# Side-chain changes in a minibinder against molybdenum cofactor guanylyltransferase

The target is a molybdenum cofactor guanylyltransferase from Pseudomonadota, an enzyme that attaches a guanine nucleotide to the molybdenum cofactor. Its site spans the helical turn and loop from Leu132 to Glu136, a helix face running from Leu195 to Gln203, loop residues around Trp114 and Leu117, and an N-terminal stretch containing Phe18 and Asp28.

Target sequence: MTPTPADRDRRAPDDALFPPPPTSPAPDAVASAVDAVAEQPWPTPGAVTGVVLAGGRGERMGGVDKGLQTLAGLPLALHALLRLQQQRGGWIGACLINANRNLGAYEAFGVPVWPDLHGDFAGPLAGMAAALTHCETPYVLTVPCDSPRFPLDLADRLCQALMRERADIAMAAAPETDGAVRPQPVFCLLHVGLLGSLLDFLQSGRRKIDAWTRTHRTVVVPFDGPADDPRAFANINTLAELHTLQRDLPLGAGAGA

The starting binder has 90 residues in three helices: MDDVIKNMDPEDKEEFKELYDKLKKAIRKFEDADDDDDDDRRRKTFKELLELILEFRRLILKYRPYISEEFRYSFYYRVSDVIEKFLRRR

Predicted structure:
Amino acid sequence: MTPTPADRDRRAPDDALFPPPPTSPAPDAVASAVDAVAEQPWPTPGAVTGVVLAGGRGERMGGVDKGLQTLAGLPLALHALLRLQQQRGGWIGACLINANRNLGAYEAFGVPVWPDLHGDFAGPLAGMAAALTHCETPYVLTVPCDSPRFPLDLADRLCQALMRERADIAMAAAPETDGAVRPQPVFCLLHVGLLGSLLDFLQSGRRKIDAWTRTHRTVVVPFDGPADDPRAFANINTLAELHTLQRDLPLGAGAGA
Amino acid sequence: MDDVIKNMDPEDKEEFKELYDKLKKAIRKFEDADDDDDDDRRRKTFKELLELILEFRRLILKYRPYISEEFRYSFYYRVSDVIEKFLRRR
């Protein structure tokens, strides 16, 4: 529903701090209420918002919206969302999607969708800032849309490491094709109190995740044990890679359980 | 406003009213600094504003089951607006 000119001329009283919302309803993401700012040094069950970062341009896929490309009949971003909702340990209390285009398609997945706060800042930090601004939990766990097989114990292991090391940030590391275990910085757990630091970083024109995370106590959690799938963090960068993964999926993986 | 706070403990009602007034003033200070293109004052007032935003959000979340979706959404809209203004200026 589009506001009429009379609606735009009817301003709230001059003392109104918050204008009426636009007519677009926000889905109610149910999260356990916790004291996000006061005396909460560790995550608790339900205290994490899972965030799918779907704001990228998809340059290696010819500019298509990668989050909407399908794998086994479901969009990649939906695979990631469902996997966040299936995380072990009960840490995830709400989910949202960060997306900058095709917002209607992402909204159909049934969670809130928030674009980047400012169009001039590209990259995953912009999506993280949008998530930290709009989350209703003390913590955010981000995942990219193009790695749909990330571990079901991702949230649990990051939360446990953050608590054990008393860190500000926890991020995953995983084996790459050359065998080296490297940080995967778009898979990270962030406290909502980091928002001010992140906004200062973005305002200064800086955009590299590792440059920002080095200004905070960051624990890196390797997913390289014998029970870990070494391909769990592999991303899909081209349509050819997507088609190869589709053919190699085990029976039942495409059912999305 | 009265519906928002009616289920709060008396101490939290007073804190909420106090933070609401402080937020109103802090937003005005930031927007004045932003309009004046005074970068030092702009950054200082935004830092103070962000701290108040986070304190106010804590109360909203503590009483989330009793606070309407409309009020929470309006809060997020206003917060998004002021953060967008901050990000535009370097």

All structures and binding effects here come from computation, and none has been measured. Each candidate is built on and compared with the incumbent, the best design so far. Substitutions always refer to the binder.

## 1. p.Glu70Phe and p.Tyr76Gln

This pair, both in helix 3, performs level with the incumbent in silico. Glu70 rests against target Pro21, whereas phenylalanine finds no lasting partner. Gln76 keeps the tyrosine's contact with target His134 but loses its hydrogen bond to Glu136. The binder shifts, giving up its salt bridges to target Asp28 and gaining a backbone hydrogen bond to Gln203, which may partly compensate. Neither substitution is kept.

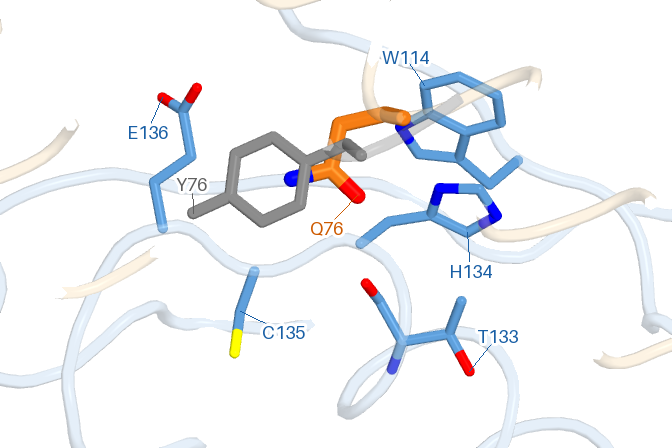
The p.Tyr76Gln substitution beside target His134 and Glu136, with the old side chain in gray, the new one in orange and target residues in blue. Throughout, dashed lines are the polar contacts of just the one model drawn; the description keeps to bonds found in a majority of the models.

## 2. p.Arg72His

This substitution underperforms in silico and is dropped. Arg72, in helix 3, forms salt bridges with target Asp28 and Glu136. Histidine is shorter and mostly uncharged, so it probably cannot replace them, though the modelled pose is too uncertain to show its contacts.

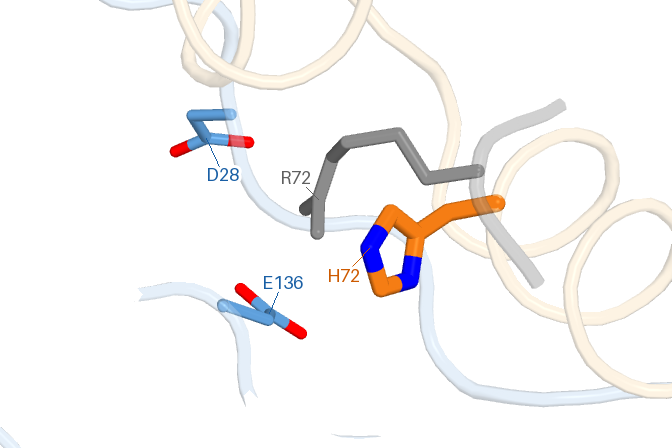
The p.Arg72His substitution with target Asp28 and Glu136.

## 3. p.Tyr20Trp

The candidate is predicted to leave stability about unchanged, so Tyr20 stays. In helix 1, the tyrosine hydrogen-bonds to the backbone of target Leu17 and lies against Leu17 and Phe18. Tryptophan retains only Phe18, and binder Phe56, Ser74 and Phe75 lose that ring as the pose moves. This patch seems to tolerate rearrangement.

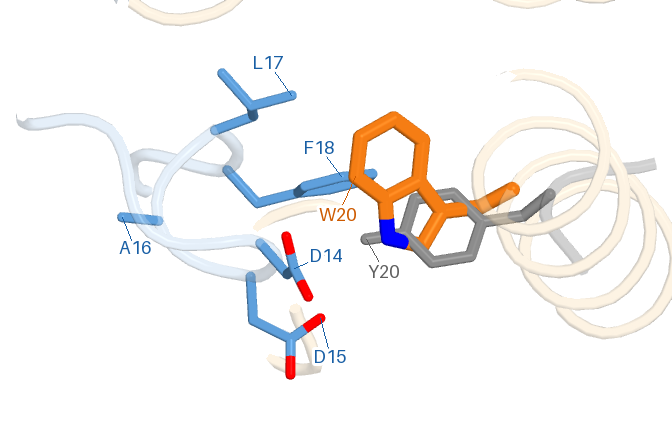
The p.Tyr20Trp substitution beside target Leu17 and Phe18.

## 4. p.Arg64His

Histidine here is predicted to destabilize the complex severely and is rejected. Arg64 reaches from helix 2 to the same target carboxylates as Arg72, those of Asp28 and Glu136. No reliable pose emerges, but lost charge and reach are a plausible cause.

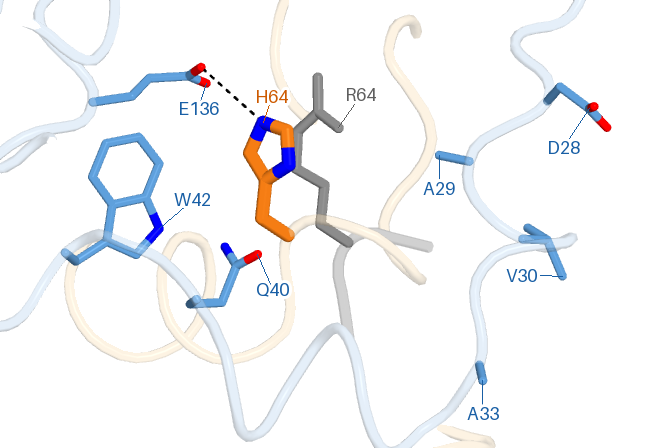
The p.Arg64His substitution with target Asp28, Glu136 and nearby residues.

## 5. p.Phe56Met

The candidate roughly ties with the incumbent in silico and is not kept. Methionine takes over this helix 2 position's contact with target Phe18, suggesting that a flexible hydrophobic chain serves as well as a ring. Binder Arg64 and Arg72 lose their bridges to target Asp28 at no evident cost.

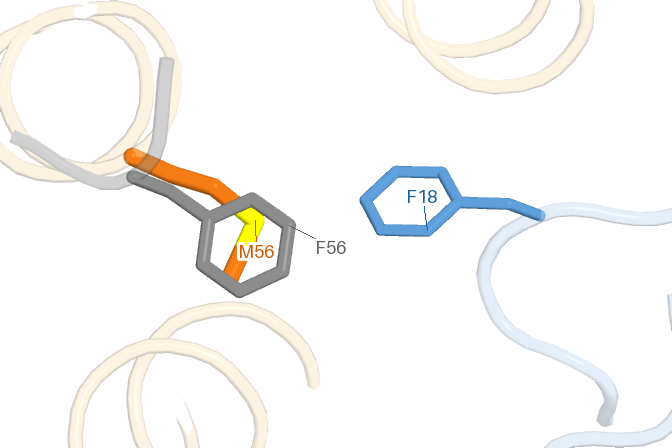
The p.Phe56Met substitution beside target Phe18.

## 6. p.Glu84His

No appreciable change in stability is predicted. Glu84, late in helix 3, only grazes target Leu117 and His118. Histidine hydrogen-bonds to the Leu117 backbone and leans on His118, but the pose moves and the bridges to target Asp28 are lost. The closer local fit brings no net gain, and the incumbent stands.

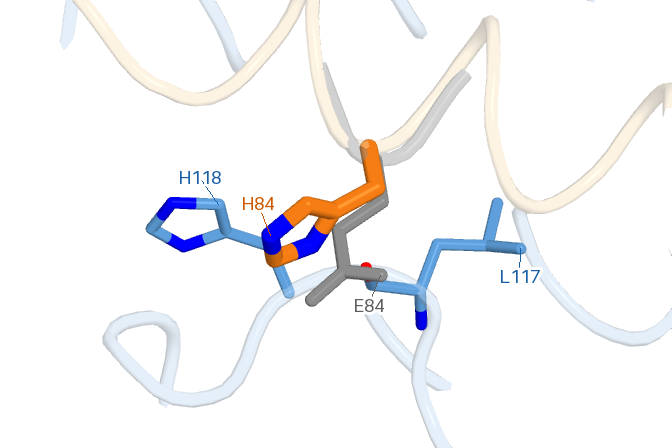
The p.Glu84His substitution with target Leu117 and His118.

## 7. p.Arg64Gln

Glutamine underperforms by a wide margin in silico, so Arg64 stays. It can donate hydrogen bonds but has no charge to pair with target Asp28 or Glu136, and again the binder cannot be placed reliably. Together with the histidine result, this suggests a need for a long, positive side chain.

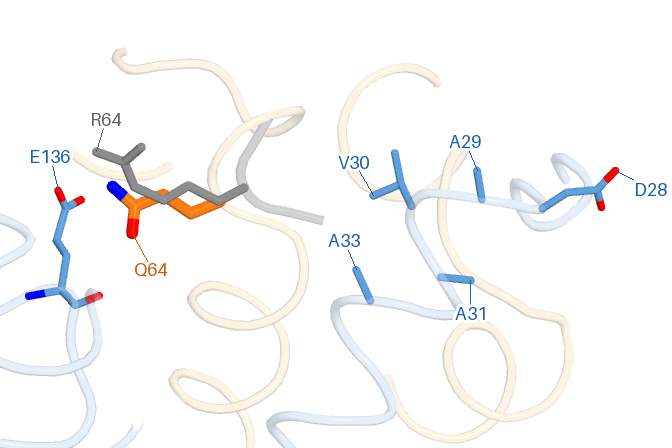
The p.Arg64Gln substitution with target Asp28, Glu136 and their surroundings.

## 8. p.Arg89Phe

This change is predicted to destabilize the complex and is discarded. In the binder's C-terminal tail, both arginine and phenylalanine merely brush target Gln203. The pose shifts, but the contacts do not explain the loss.

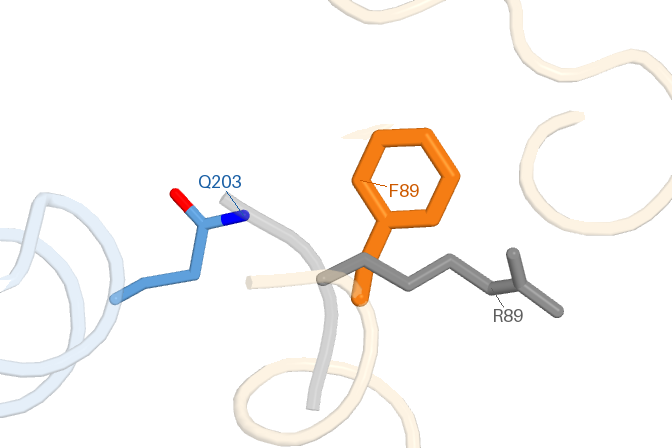
The p.Arg89Phe substitution near target Gln203.

## 9. p.Tyr76His and p.Glu84Lys

Together these outperform the incumbent in silico, and both are carried forward. His76 keeps the tyrosine's contacts with target His134 and Glu136, including the hydrogen bond to Glu136, while adding a hydrogen bond to His134 and contact with Trp114. A compact ring that can both donate and accept hydrogen bonds seems well suited here. Lys84 settles against target Leu117, which glutamate only skimmed.

In the shifted pose, binder Leu61 leaves target Glu136 and the Asp28 bridges disappear. Neither substitution is tested alone, so the gain belongs to the pair.

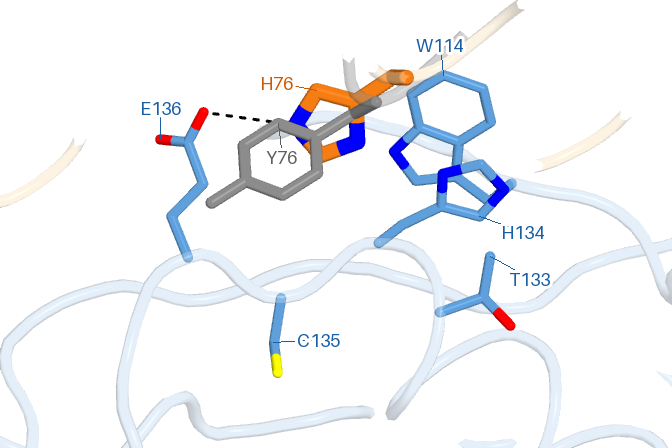
The p.Tyr76His substitution among target Trp114, His134 and Glu136.

## 10. p.Asp32Glu

The computed outcome is essentially unchanged, and Asp32 stays. Neither acid makes lasting contact with the target from this helix 1 position. The pose adjusts, bringing binder Tyr73 against target Pro112 and binder Tyr77 against target Trp114, without net benefit.

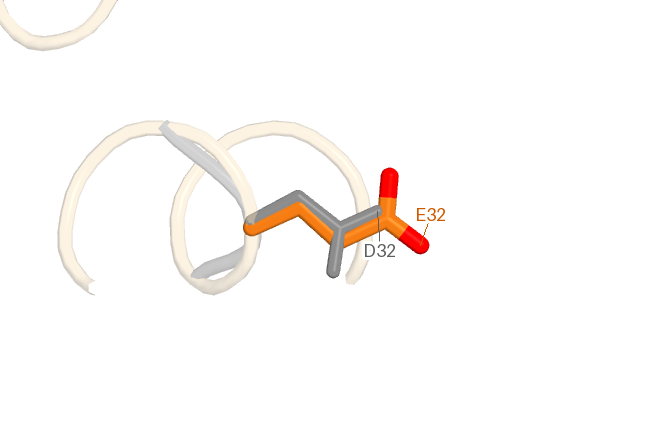
The p.Asp32Glu substitution, with the old binder laid onto the new pose and no target residue close enough to draw.

## 11. p.Leu50Ile

Isoleucine is predicted to stabilize the complex, and this candidate becomes the incumbent. Leu50, in helix 2, sits against target Leu195, while its isomer only lightly touches Leu195, Gly196 and Leu199. The benefit may be indirect: branching closer to the backbone could let the binder reseat, and in the new pose binder Tyr77 meets target Trp114 and binder Leu87 meets target Gln203. Yet the Trp114 contact also appeared in candidate 10 without a gain, so it is not a sufficient explanation.

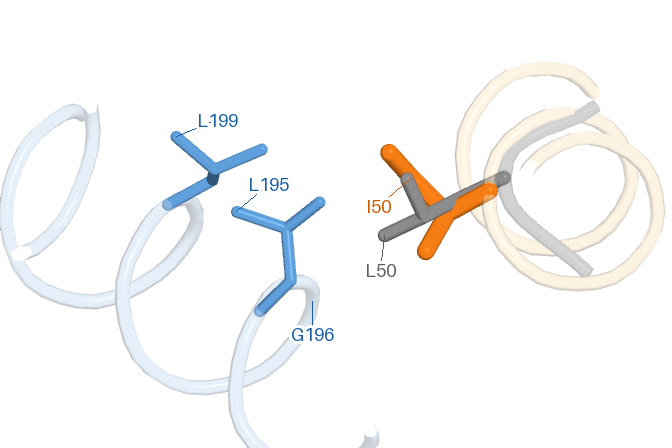
The p.Leu50Ile substitution near target Leu195, Gly196 and Leu199, with the old binder laid onto the new pose.

## 12. p.Tyr63Met

In silico, methionine does about as well as tyrosine and is not adopted. The pose shifts, but neither side chain holds a contact with the target from this part of helix 2.

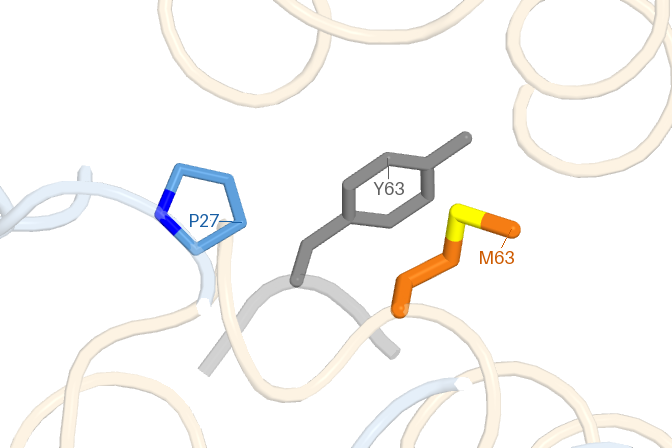
The p.Tyr63Met substitution with target Pro27.

## 13. p.His76Gln and p.Arg78Asp

The pair underperforms in silico, and the incumbent is retained. Gln76 touches target His134 and hydrogen-bonds to its backbone, but gives up histidine's hold on Trp114 and Glu136. Position 78, also in helix 3, has no persistent partner before or after, although its charge is reversed. The thinner contacts at 76 are a plausible cause, but the two effects cannot be separated.

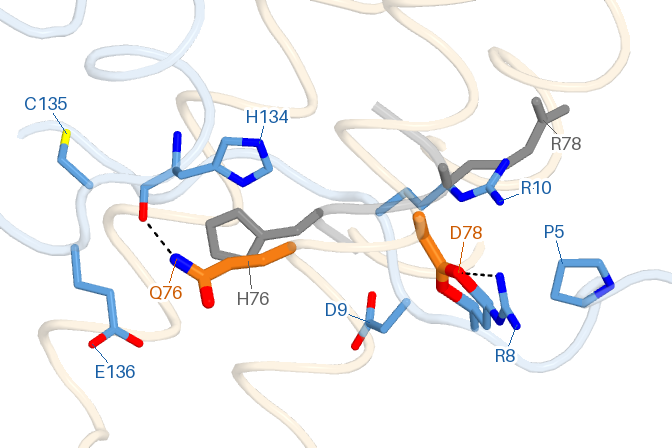
The p.His76Gln and p.Arg78Asp substitutions with target Arg8, Arg10, His134 and Glu136.

## 14. p.Arg57Lys

Lysine outperforms arginine in silico and joins the incumbent. From helix 2, both hydrogen-bond to the backbone of target Leu132, Thr133 and Cys135, where carbonyls at the end of a helix offer a natural seat for a positive group. As the pose shifts, lysine trades arginine's contact with target Glu136 for Thr133 and Val192. Its slimmer tip may fit this seat better, letting its aliphatic stem lie against those neighbours.

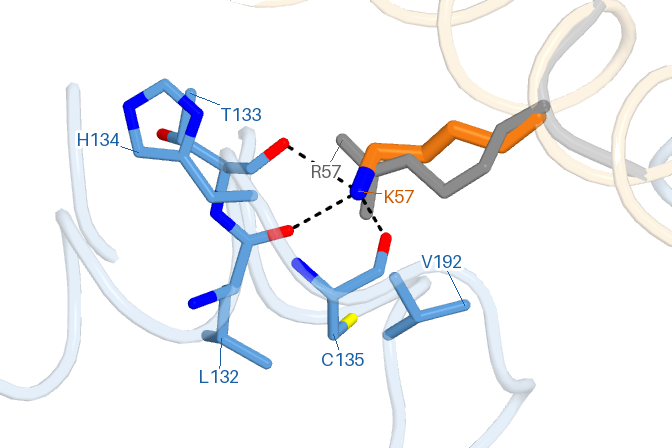
The p.Arg57Lys substitution with target Leu132, Thr133, Cys135 and Val192, the old binder laid onto the new pose.

## 15. p.Tyr63Leu

Predicted stability hardly moves, so Tyr63 remains. Despite a shift in pose, leucine stays clear of the target, as tyrosine and methionine do, suggesting that this position contributes little to the interface.

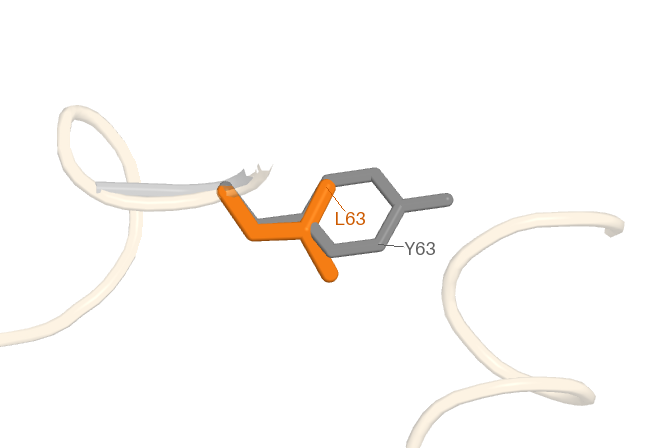
The p.Tyr63Leu substitution, with the old binder laid onto the new pose and no target residue within drawing range.

## 16. p.Arg42Phe

This candidate matches the incumbent in silico and is set aside. Arg42, in helix 2, makes glancing contact with target Gln203, and phenylalanine has no regular partner in the shifted pose. So slight a contact appears dispensable.

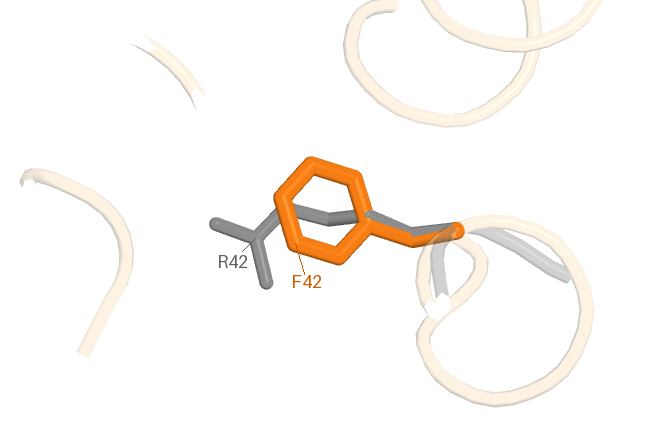
The p.Arg42Phe substitution, with the old binder laid onto the new pose and no target residue near enough to show.

## What the predictions favor

The best design carries p.Leu50Ile, p.Arg57Lys, p.Tyr76His and p.Glu84Lys. It far outperforms the starting binder in silico, and its interface is modelled with confidence.

Final sequence: MDDVIKNMDPEDKEEFKELYDKLKKAIRKFEDADDDDDDDRRRKTFKELIELILEFKRLILKYRPYISEEFRYSFHYRVSDVIKKFLRRR

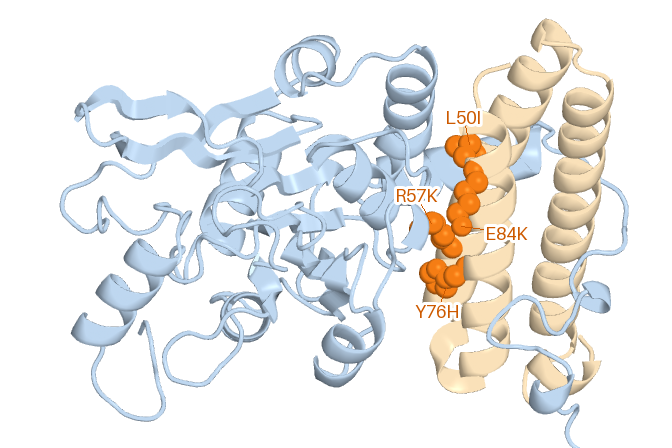
The final complex, with the target in pale blue, the binder in pale orange and the side chains that differ from the start as orange spheres.

The predictions favor a polar core around target residues 132 to 136. Binder Lys57 addresses the backbone there, and binder His76, gained together with Lys84, hydrogen-bonds to target His134 and Glu136. Arginines at binder positions 64 and 72 pair with target Glu136, while their bridges to Asp28 appear expendable.

Around that core, the models favor hydrophobic side chains. Binder Phe46, Ile50 and Leu54 meet target Leu199, Leu195 and Val192, respectively. Binder Ile83, Phe86 and Leu87 cover the patch formed by target Leu117, Leu199 and Gln203, and binder Tyr73 and Tyr77 lie against target Trp114. Apart from position 50, these roles are read from the model rather than tested by substitution.

The change to avoid most is a shorter, neutral residue at binder position 64, and histidine at 72 is also predicted to be costly. Phenylalanine at 89 is disfavored, as is glutamine at 76 combined with aspartate at 78. The substitutions tried at binder positions 20, 32, 42, 56 and 63 are predicted to make little difference.